# Mutating a minibinder against a DUF192 domain-containing protein

The starting design was a helical minibinder of 65 residues, which sat against a DUF192 domain-containing protein from an Alphaproteobacteria bacterium using its second and third helices and the loop between them. All structures and binding outcomes here were computed, and none was measured.

Target sequence: MMKLMLPLYLVFAGCGEAADAPQTLPERVVQVGTTQVTAQTADDTDERAKGLMFVKRMPADEGMLFVWPEAEERSFWMRNTFIPLDLLYVSRGKVVSIIEGAKPHDETGLPSGKPADMVLEMNAGWVKAHGIRIGDTVTLK

Starting binder sequence: SPKELIKKIKDMIKHEGDLTEEEREQFREQLELIETTSGRTIEDFEKLLEKLLEQMEEVVEANAQ

The predicted pose of the binder on its target:
């Protein structure tokens, strides 16, 4: 006798996608300094927790934007993440911290060191290729 | 911390007398799913683990009545 509707967080796995496959999220255009990219946007707990896990290739001008309602210190790791990434920690429309070349599968914490309300992840090397710096503006289009 | 939450969840699954074997298996599967498909942000990973723990506690409480 099980009135148990076990629930629901299996739901993030039940949307017709395999649990160990990349997720597909709505895209937004993000401008960082003078460079525009297209980013899938993760704006809830399940989406942010999965992130770019299981992605095997990502176009050079595409990434993922993580969004929270408030700025707090954030910490990422590269669990089940197959491609190397650059991470931009953003607070109130400005880049406040950058981690370049986060290593696939590395579960060492990647802290923001400062409060952030968004994080943009791009392929490793993107920051250097575009001369991105702390203080650059980040605008959603 | 995620390590502490995972340890508590695993301990409950193994030792809590007010869980049926079917419930233990379901919670074990949910923990595995969270561990394998989440964790890009440590904060959101912790929130998912806390939610699982809360659900387990609710089931234990219901079964104990």
């Amino acid at each position: 006798m099980m009135k148990l509707m076990l629930p629901l967080y299996l739901v993030f796995a039940g949307c017709g996608e395999a649990a160990d496959a990349p997720q597909t999220l709505p895209e937004r255009v993000v401008q960082v300094g003078t460079t525009q990219v297209t980013a899938q946007t993760a704006d809830d707990t399940d989406e942010r927790a999965k992130g770019l896990m299981f992605v095997k290739r990502m176009p050079a001008d595409e990434g993922m934007l993580f969004v929270w309602p408030e700025a707090e210190e954030r910490s990422f790791w590269m669990r089940n993440t197959f491609i190397p990434l650059d991470l931009l920690y953003v607070s109130r429309g400005k880049v406040v911290s950058i981690i370049e070349g986060a290593k696939p599968h590395d579960e060492t914490g990647l802290p923001s060191g400062k409060p952030a309300d968004m994080v943009l992840e791009m392929n490793a090397g993107w920051v250097k290729a575009h001369g991105i710096r702390i203080g650059d503006t980040v605008t959603l289009k | 911390s995620p390590k502490e939450l995972i340890k508590k969840i695993k301990d409950m699954i193994k030792h809590e007398g007010d869980l049926t074997e079917e419930e233990r298996e379901q919670f074990r599967e949910q923990l595995e799913l969270i561990e394998t498909t989440s964790g890009r942000t440590i904060e959101d990973f912790e929130k998912l683990l806390e939610k699982l723990l809360e659900q387990m506690e609710e089931v234990v409480e219901a079964n104990a009545q």

In the binder's loop, R40 formed a salt bridge with target E121 and hydrogen bonds with target A49, W77 and T81, while the backbone of G39 bonded to target A49 and W77. In helix 3, binder E43 and D44 paired with target R74 and R48, respectively. In helix 2, binder F27 and L33 rested on target L6 and F12. Below, residues belong to the binder unless marked as the target's.

## Trial 1

The mutations were S to V at position 38, G to L at 39, R to Y at 40 and T to W at 41. Predicted binding was far looser than for the starting design, the first incumbent. No reliable pose emerged. Losing the salt bridge to target E121 or crowding the closely held loop could each have been responsible.

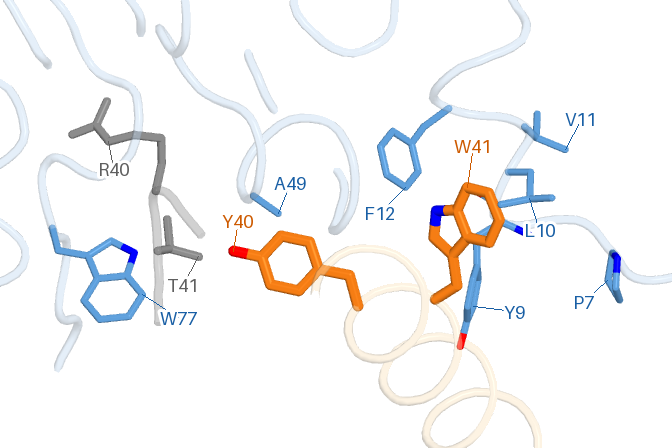
Y40 and W41 overlaid on the earlier pose near target F12, A49 and W77, with old side chains gray, new ones orange and target residues blue. Only one of the repeated predictions is pictured each time, with dashes for its possible hydrogen bonds; the text counts only contacts that most of the models share.

## Trial 2

R to L at position 40 and D to L at 44 brought a large loss of predicted affinity. The binder could not be placed with confidence. Uncharged leucines cannot reproduce the salt bridges to target E121 and R48, a plausible cause.

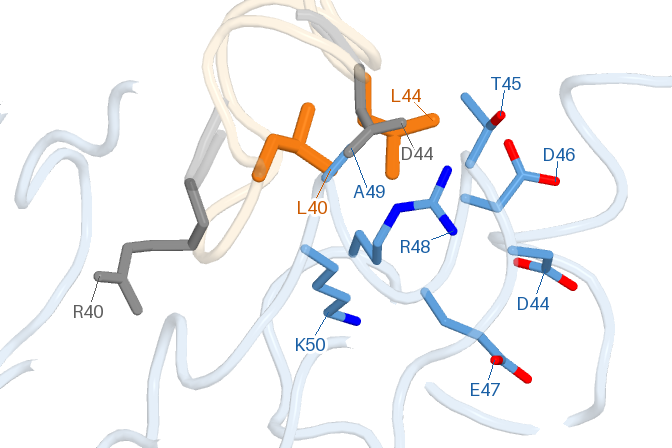
L40 and L44 overlaid on the earlier pose near target T45, R48 and A49.

## Trial 3

With F to Y at position 27, I to L at 34, R to L at 40 and Q to K at 55, the variant was predicted to bind far less tightly. Its placement was uncertain. I34 and Q55 had made little contact, so the loss of R40's polar network was the leading suspect.

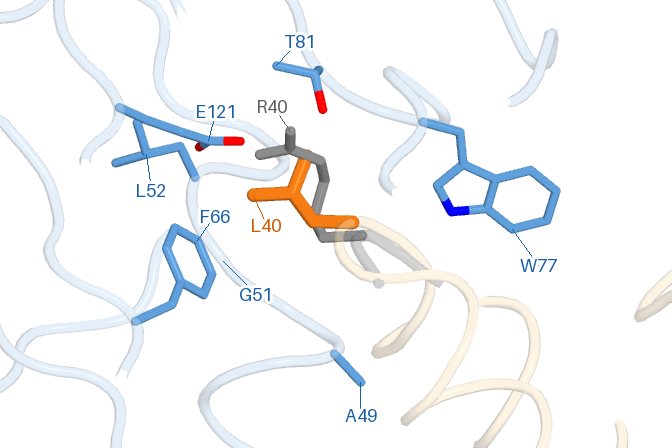
R to L at position 40, with target W77, T81 and E121.

## Trial 4

This trial combined F to Y at position 27, Q to Y at 30, S to W at 38 and T to F at 41. Modelled binding was much looser, with no dependable pose. T41 had nestled among target R48, F66, W68 and F76, where a ring may not fit, though its effect was not isolated.

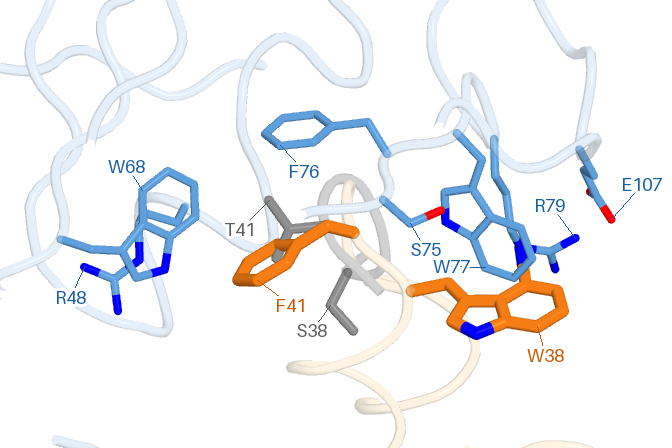
F41 and W38, with target R48, W68, F76 and W77.

## Trial 5

Q to F at position 30, T to Y at 36, G to V at 39 and D to Y at 44 sharply lowered predicted affinity. No convincing complex emerged. Valine may have obstructed the backbone's close approach to target A49 and W77, and Y44 lacked the charge to pair with target R48.

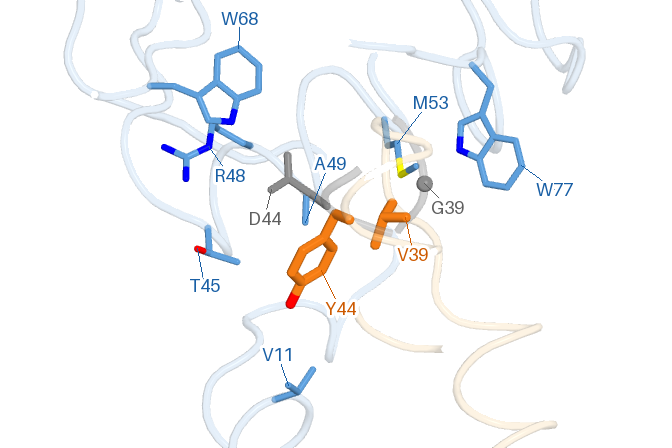
Y44 and V39, with target R48, A49 and W77.

## Trial 6

With E to Y at position 43 and L to F at 48, the variant was predicted to bind less tightly. F48 kept target T45 and reached target A49, but Y43 found no lasting partner. Losing the salt bridge to target R74 may have outweighed the added packing, although contacts also shifted elsewhere.

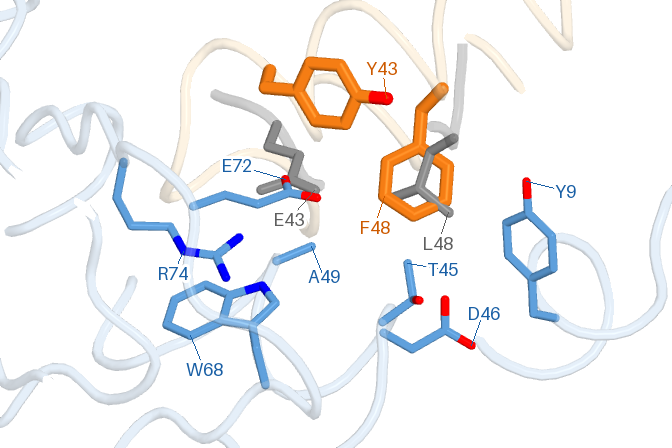
F48 and Y43, with target T45, A49, E72 and R74.

## Trial 7

The mutations were L to M at position 33 and L to W at 48. Computed binding was far looser, and the pose was unresolved. The leucines had lain against target F12 and T45, respectively. Tryptophan may have been too bulky beside the target helix bearing T45.

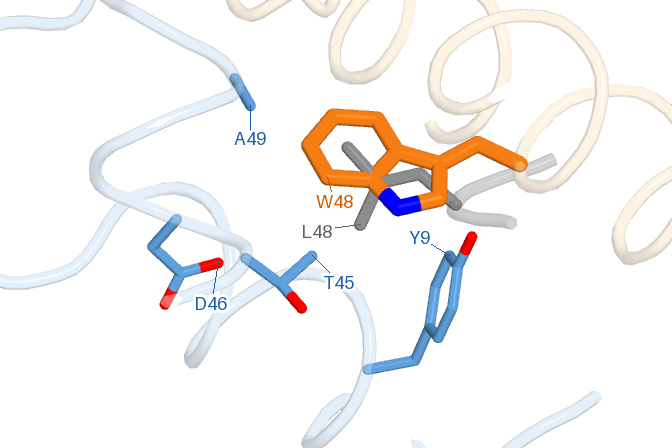
L to W at position 48, with target T45, D46 and A49.

## Trial 8

T to A at position 37 and S to F at 38 gave a large gain in predicted affinity, and this variant became the incumbent. Where serine had touched only target A49, F38 spread across target F12, D46, A49 and K50. A37 kept target A19 and added target F54. The ring probably covered nonpolar surface, which even charged residues offer along their carbon stems, though alanine may have shared the credit.

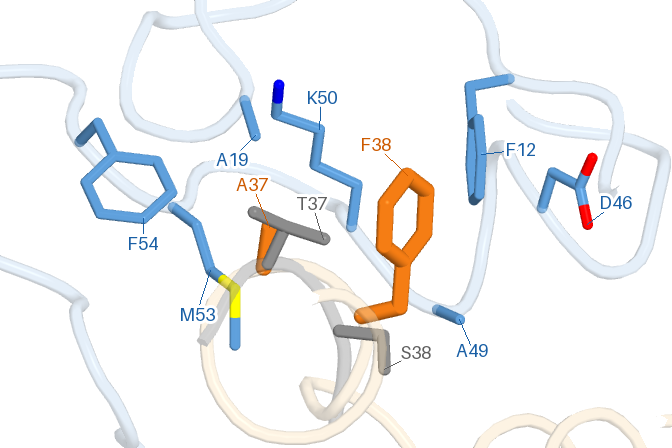
A37 and F38, with target F12, A19, D46, A49, K50 and F54.

## Trial 9

With F to W at position 38 and E to D at 43, the variant was predicted to bind less tightly than the new incumbent. W38 retained phenylalanine's partners, reached target A19 and hydrogen-bonded to the backbone of target D46. The shorter D43, however, lost the salt bridge to target R74 while staying near the negative target E72, which may explain the decline.

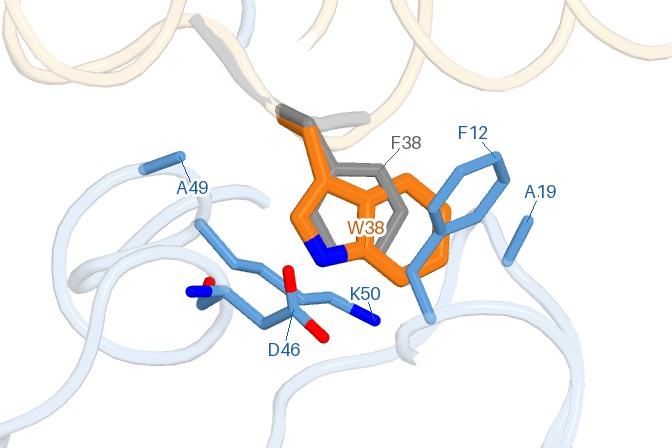
F to W at position 38, with target F12, A19, D46 and K50.

## Trial 10

This trial paired F to S at position 38 with T to S at 41. Predicted binding was looser than the incumbent's. S38 only grazed the target, while S41 gave up target F66 and W68 and gained a backbone hydrogen bond with target R48. Removing the ring's broad packing seemed the likelier cost.

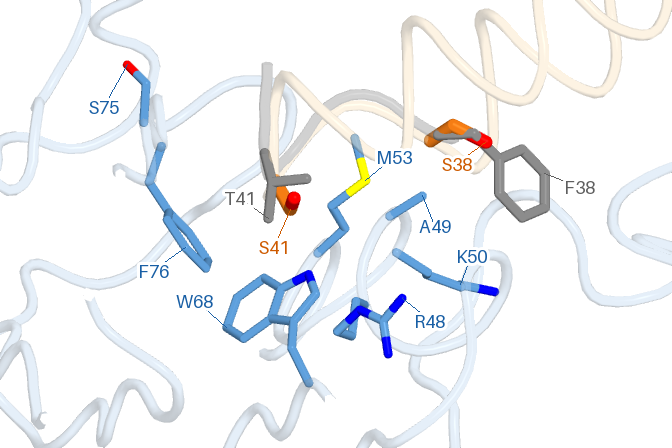
S41 and S38, with target R48, A49, K50 and F76.

## Trial 11

R to V at position 40 and E to D at 43 caused a steep fall in predicted affinity. No trustworthy pose remained. Short, nonpolar valine cannot supply arginine's bonds to target T81 and E121, and shortening E43 may have compounded the loss.

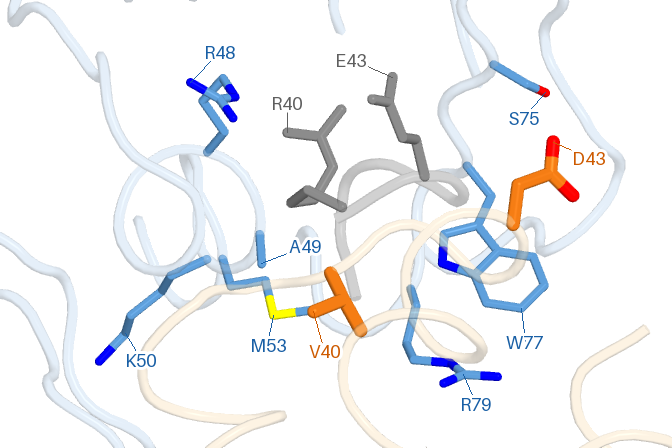
V40 and D43 overlaid on the earlier pose near target A49, S75 and W77.

## Trial 12

With E to N at position 22 and F to H at 38, the variant was expected to bind less tightly. Position 22 had no stable contact before or after. H38 kept target F12, D46 and A49 but lost target K50, suggesting that a smaller, more polar ring covered this patch less well.

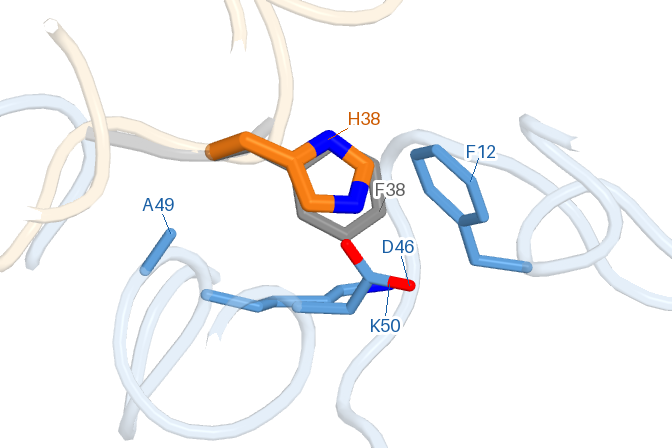
F to H at position 38, with target F12, D46, A49 and K50.

## Trial 13

The mutations were Q to D at position 26 and K to R at 47. Modelled binding was looser. Q26 had leaned on target L4, whereas D26 merely brushed target L8. R47, like lysine, touched target T45 and held a positive charge near target R48. These small changes did not clearly explain the result.

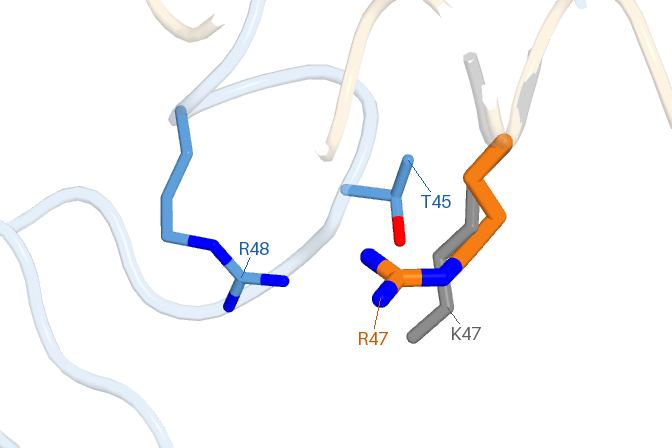
K to R at position 47, with target T45 and R48.

## Trial 14

I to M at position 34, A to S at 37, D to E at 44 and F to Y at 45 produced a large predicted affinity loss. M34 traded target L10 for F12, S37 lost target F54, and E44 lost target A49 while keeping its salt bridge. Yet S37, E44 and Y45 added hydrogen bonds to target A19, W68 and R79, respectively. Such bonds may not repay the cost of shedding water, but the size of the loss remained unexplained.

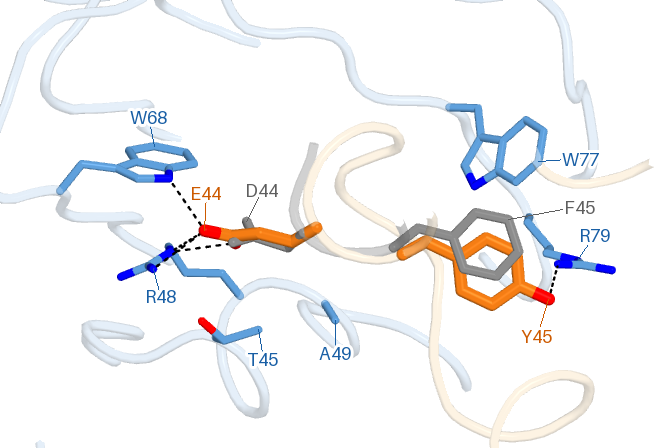
E44 and Y45, with target R48, W68, W77 and R79.

## Trial 15

With E to Q at position 23, L to Y at 33, I to L at 34 and T to S at 41, the variant was predicted to bind more tightly and became the incumbent. Y33 left target F12, kept target A19 and hydrogen-bonded to the backbone of target A13. S41 again exchanged some packing for a backbone bond with target R48. Q23 and L34 made no persistent contact.

Elsewhere, P2 and K3 reached target W77 and Q30 bonded to the backbone of target L8, while T36, A37 and F38 lost target N80, F54 and F12, respectively. The new bonds to the target's backbone plausibly helped, but no single mutation could be credited.

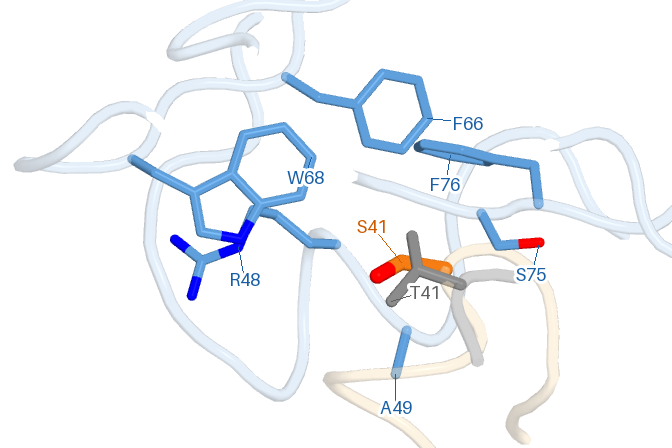
T to S at position 41, with target R48, F66, W68 and F76.

## Trial 16

This trial paired G to E at position 39 with L to V at 48. Computed binding was far looser than the new incumbent's, with no credible placement. Glutamate probably lacked room where glycine had approached target A49 and W77, and valine may have reached target T45 less well.

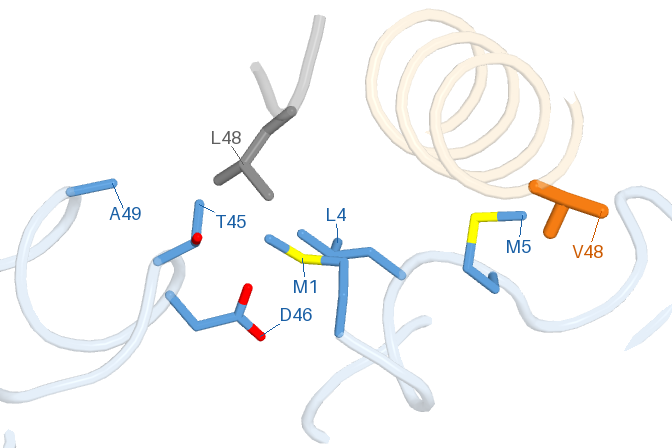
V48 overlaid on the earlier pose near target T45, D46 and A49.

## Trial 17

Q to V at position 26, T to I at 36, K to E at 47 and E to K at 54 left predicted affinity about level, and the incumbent stayed. E47 removed the like charge near target R48 and hydrogen-bonded to target T45. I36 kept target A19 and D20, while V26 and K54 made little or no contact. Any benefit may have been offset as Q30 lost its bond to target L8 and Y33 its packing against target A13.

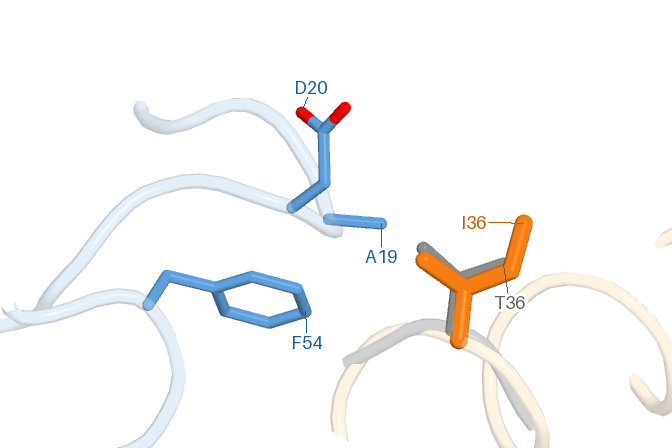
T to I at position 36, with target A19, D20 and F54.

## The final design and what the target favored

The best design came from trial 15 and was predicted to bind far more tightly than the start. It carried A37 and F38 from trial 8, plus Q23, Y33, L34 and S41.

Final binder sequence: SPKELIKKIKDMIKHEGDLTEEQREQFREQLEYLETAFGRSIEDFEKLLEKLLEQMEEVVEANAQ

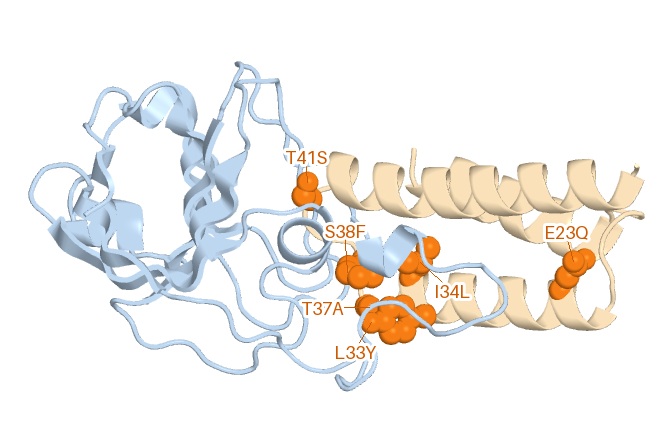
The final complex, with the target pale blue, the binder pale orange and side chains that differ from the start as orange spheres.

The predictions favored an interface centered on the loop: glycine at 39 against target A49 and W77, arginine at 40 reaching target T81 and E121, and a small serine or threonine at 41. At 38 they favored phenylalanine over target D46, A49 and K50, alongside alanine at 37. Helix 3 fared best with E43 and D44 facing target R74 and R48, and leucine at 48. I42, never varied, lay against target S75 to W77, and Y33 arrived within a favorable group.

The predictions argued against replacing G39, R40, E43, D44 or L48, and against aromatic bulk at 41, although each was changed only alongside other mutations. Extra contacts alone did not ensure better predicted binding, and the favored designs added them while preserving all three salt bridges.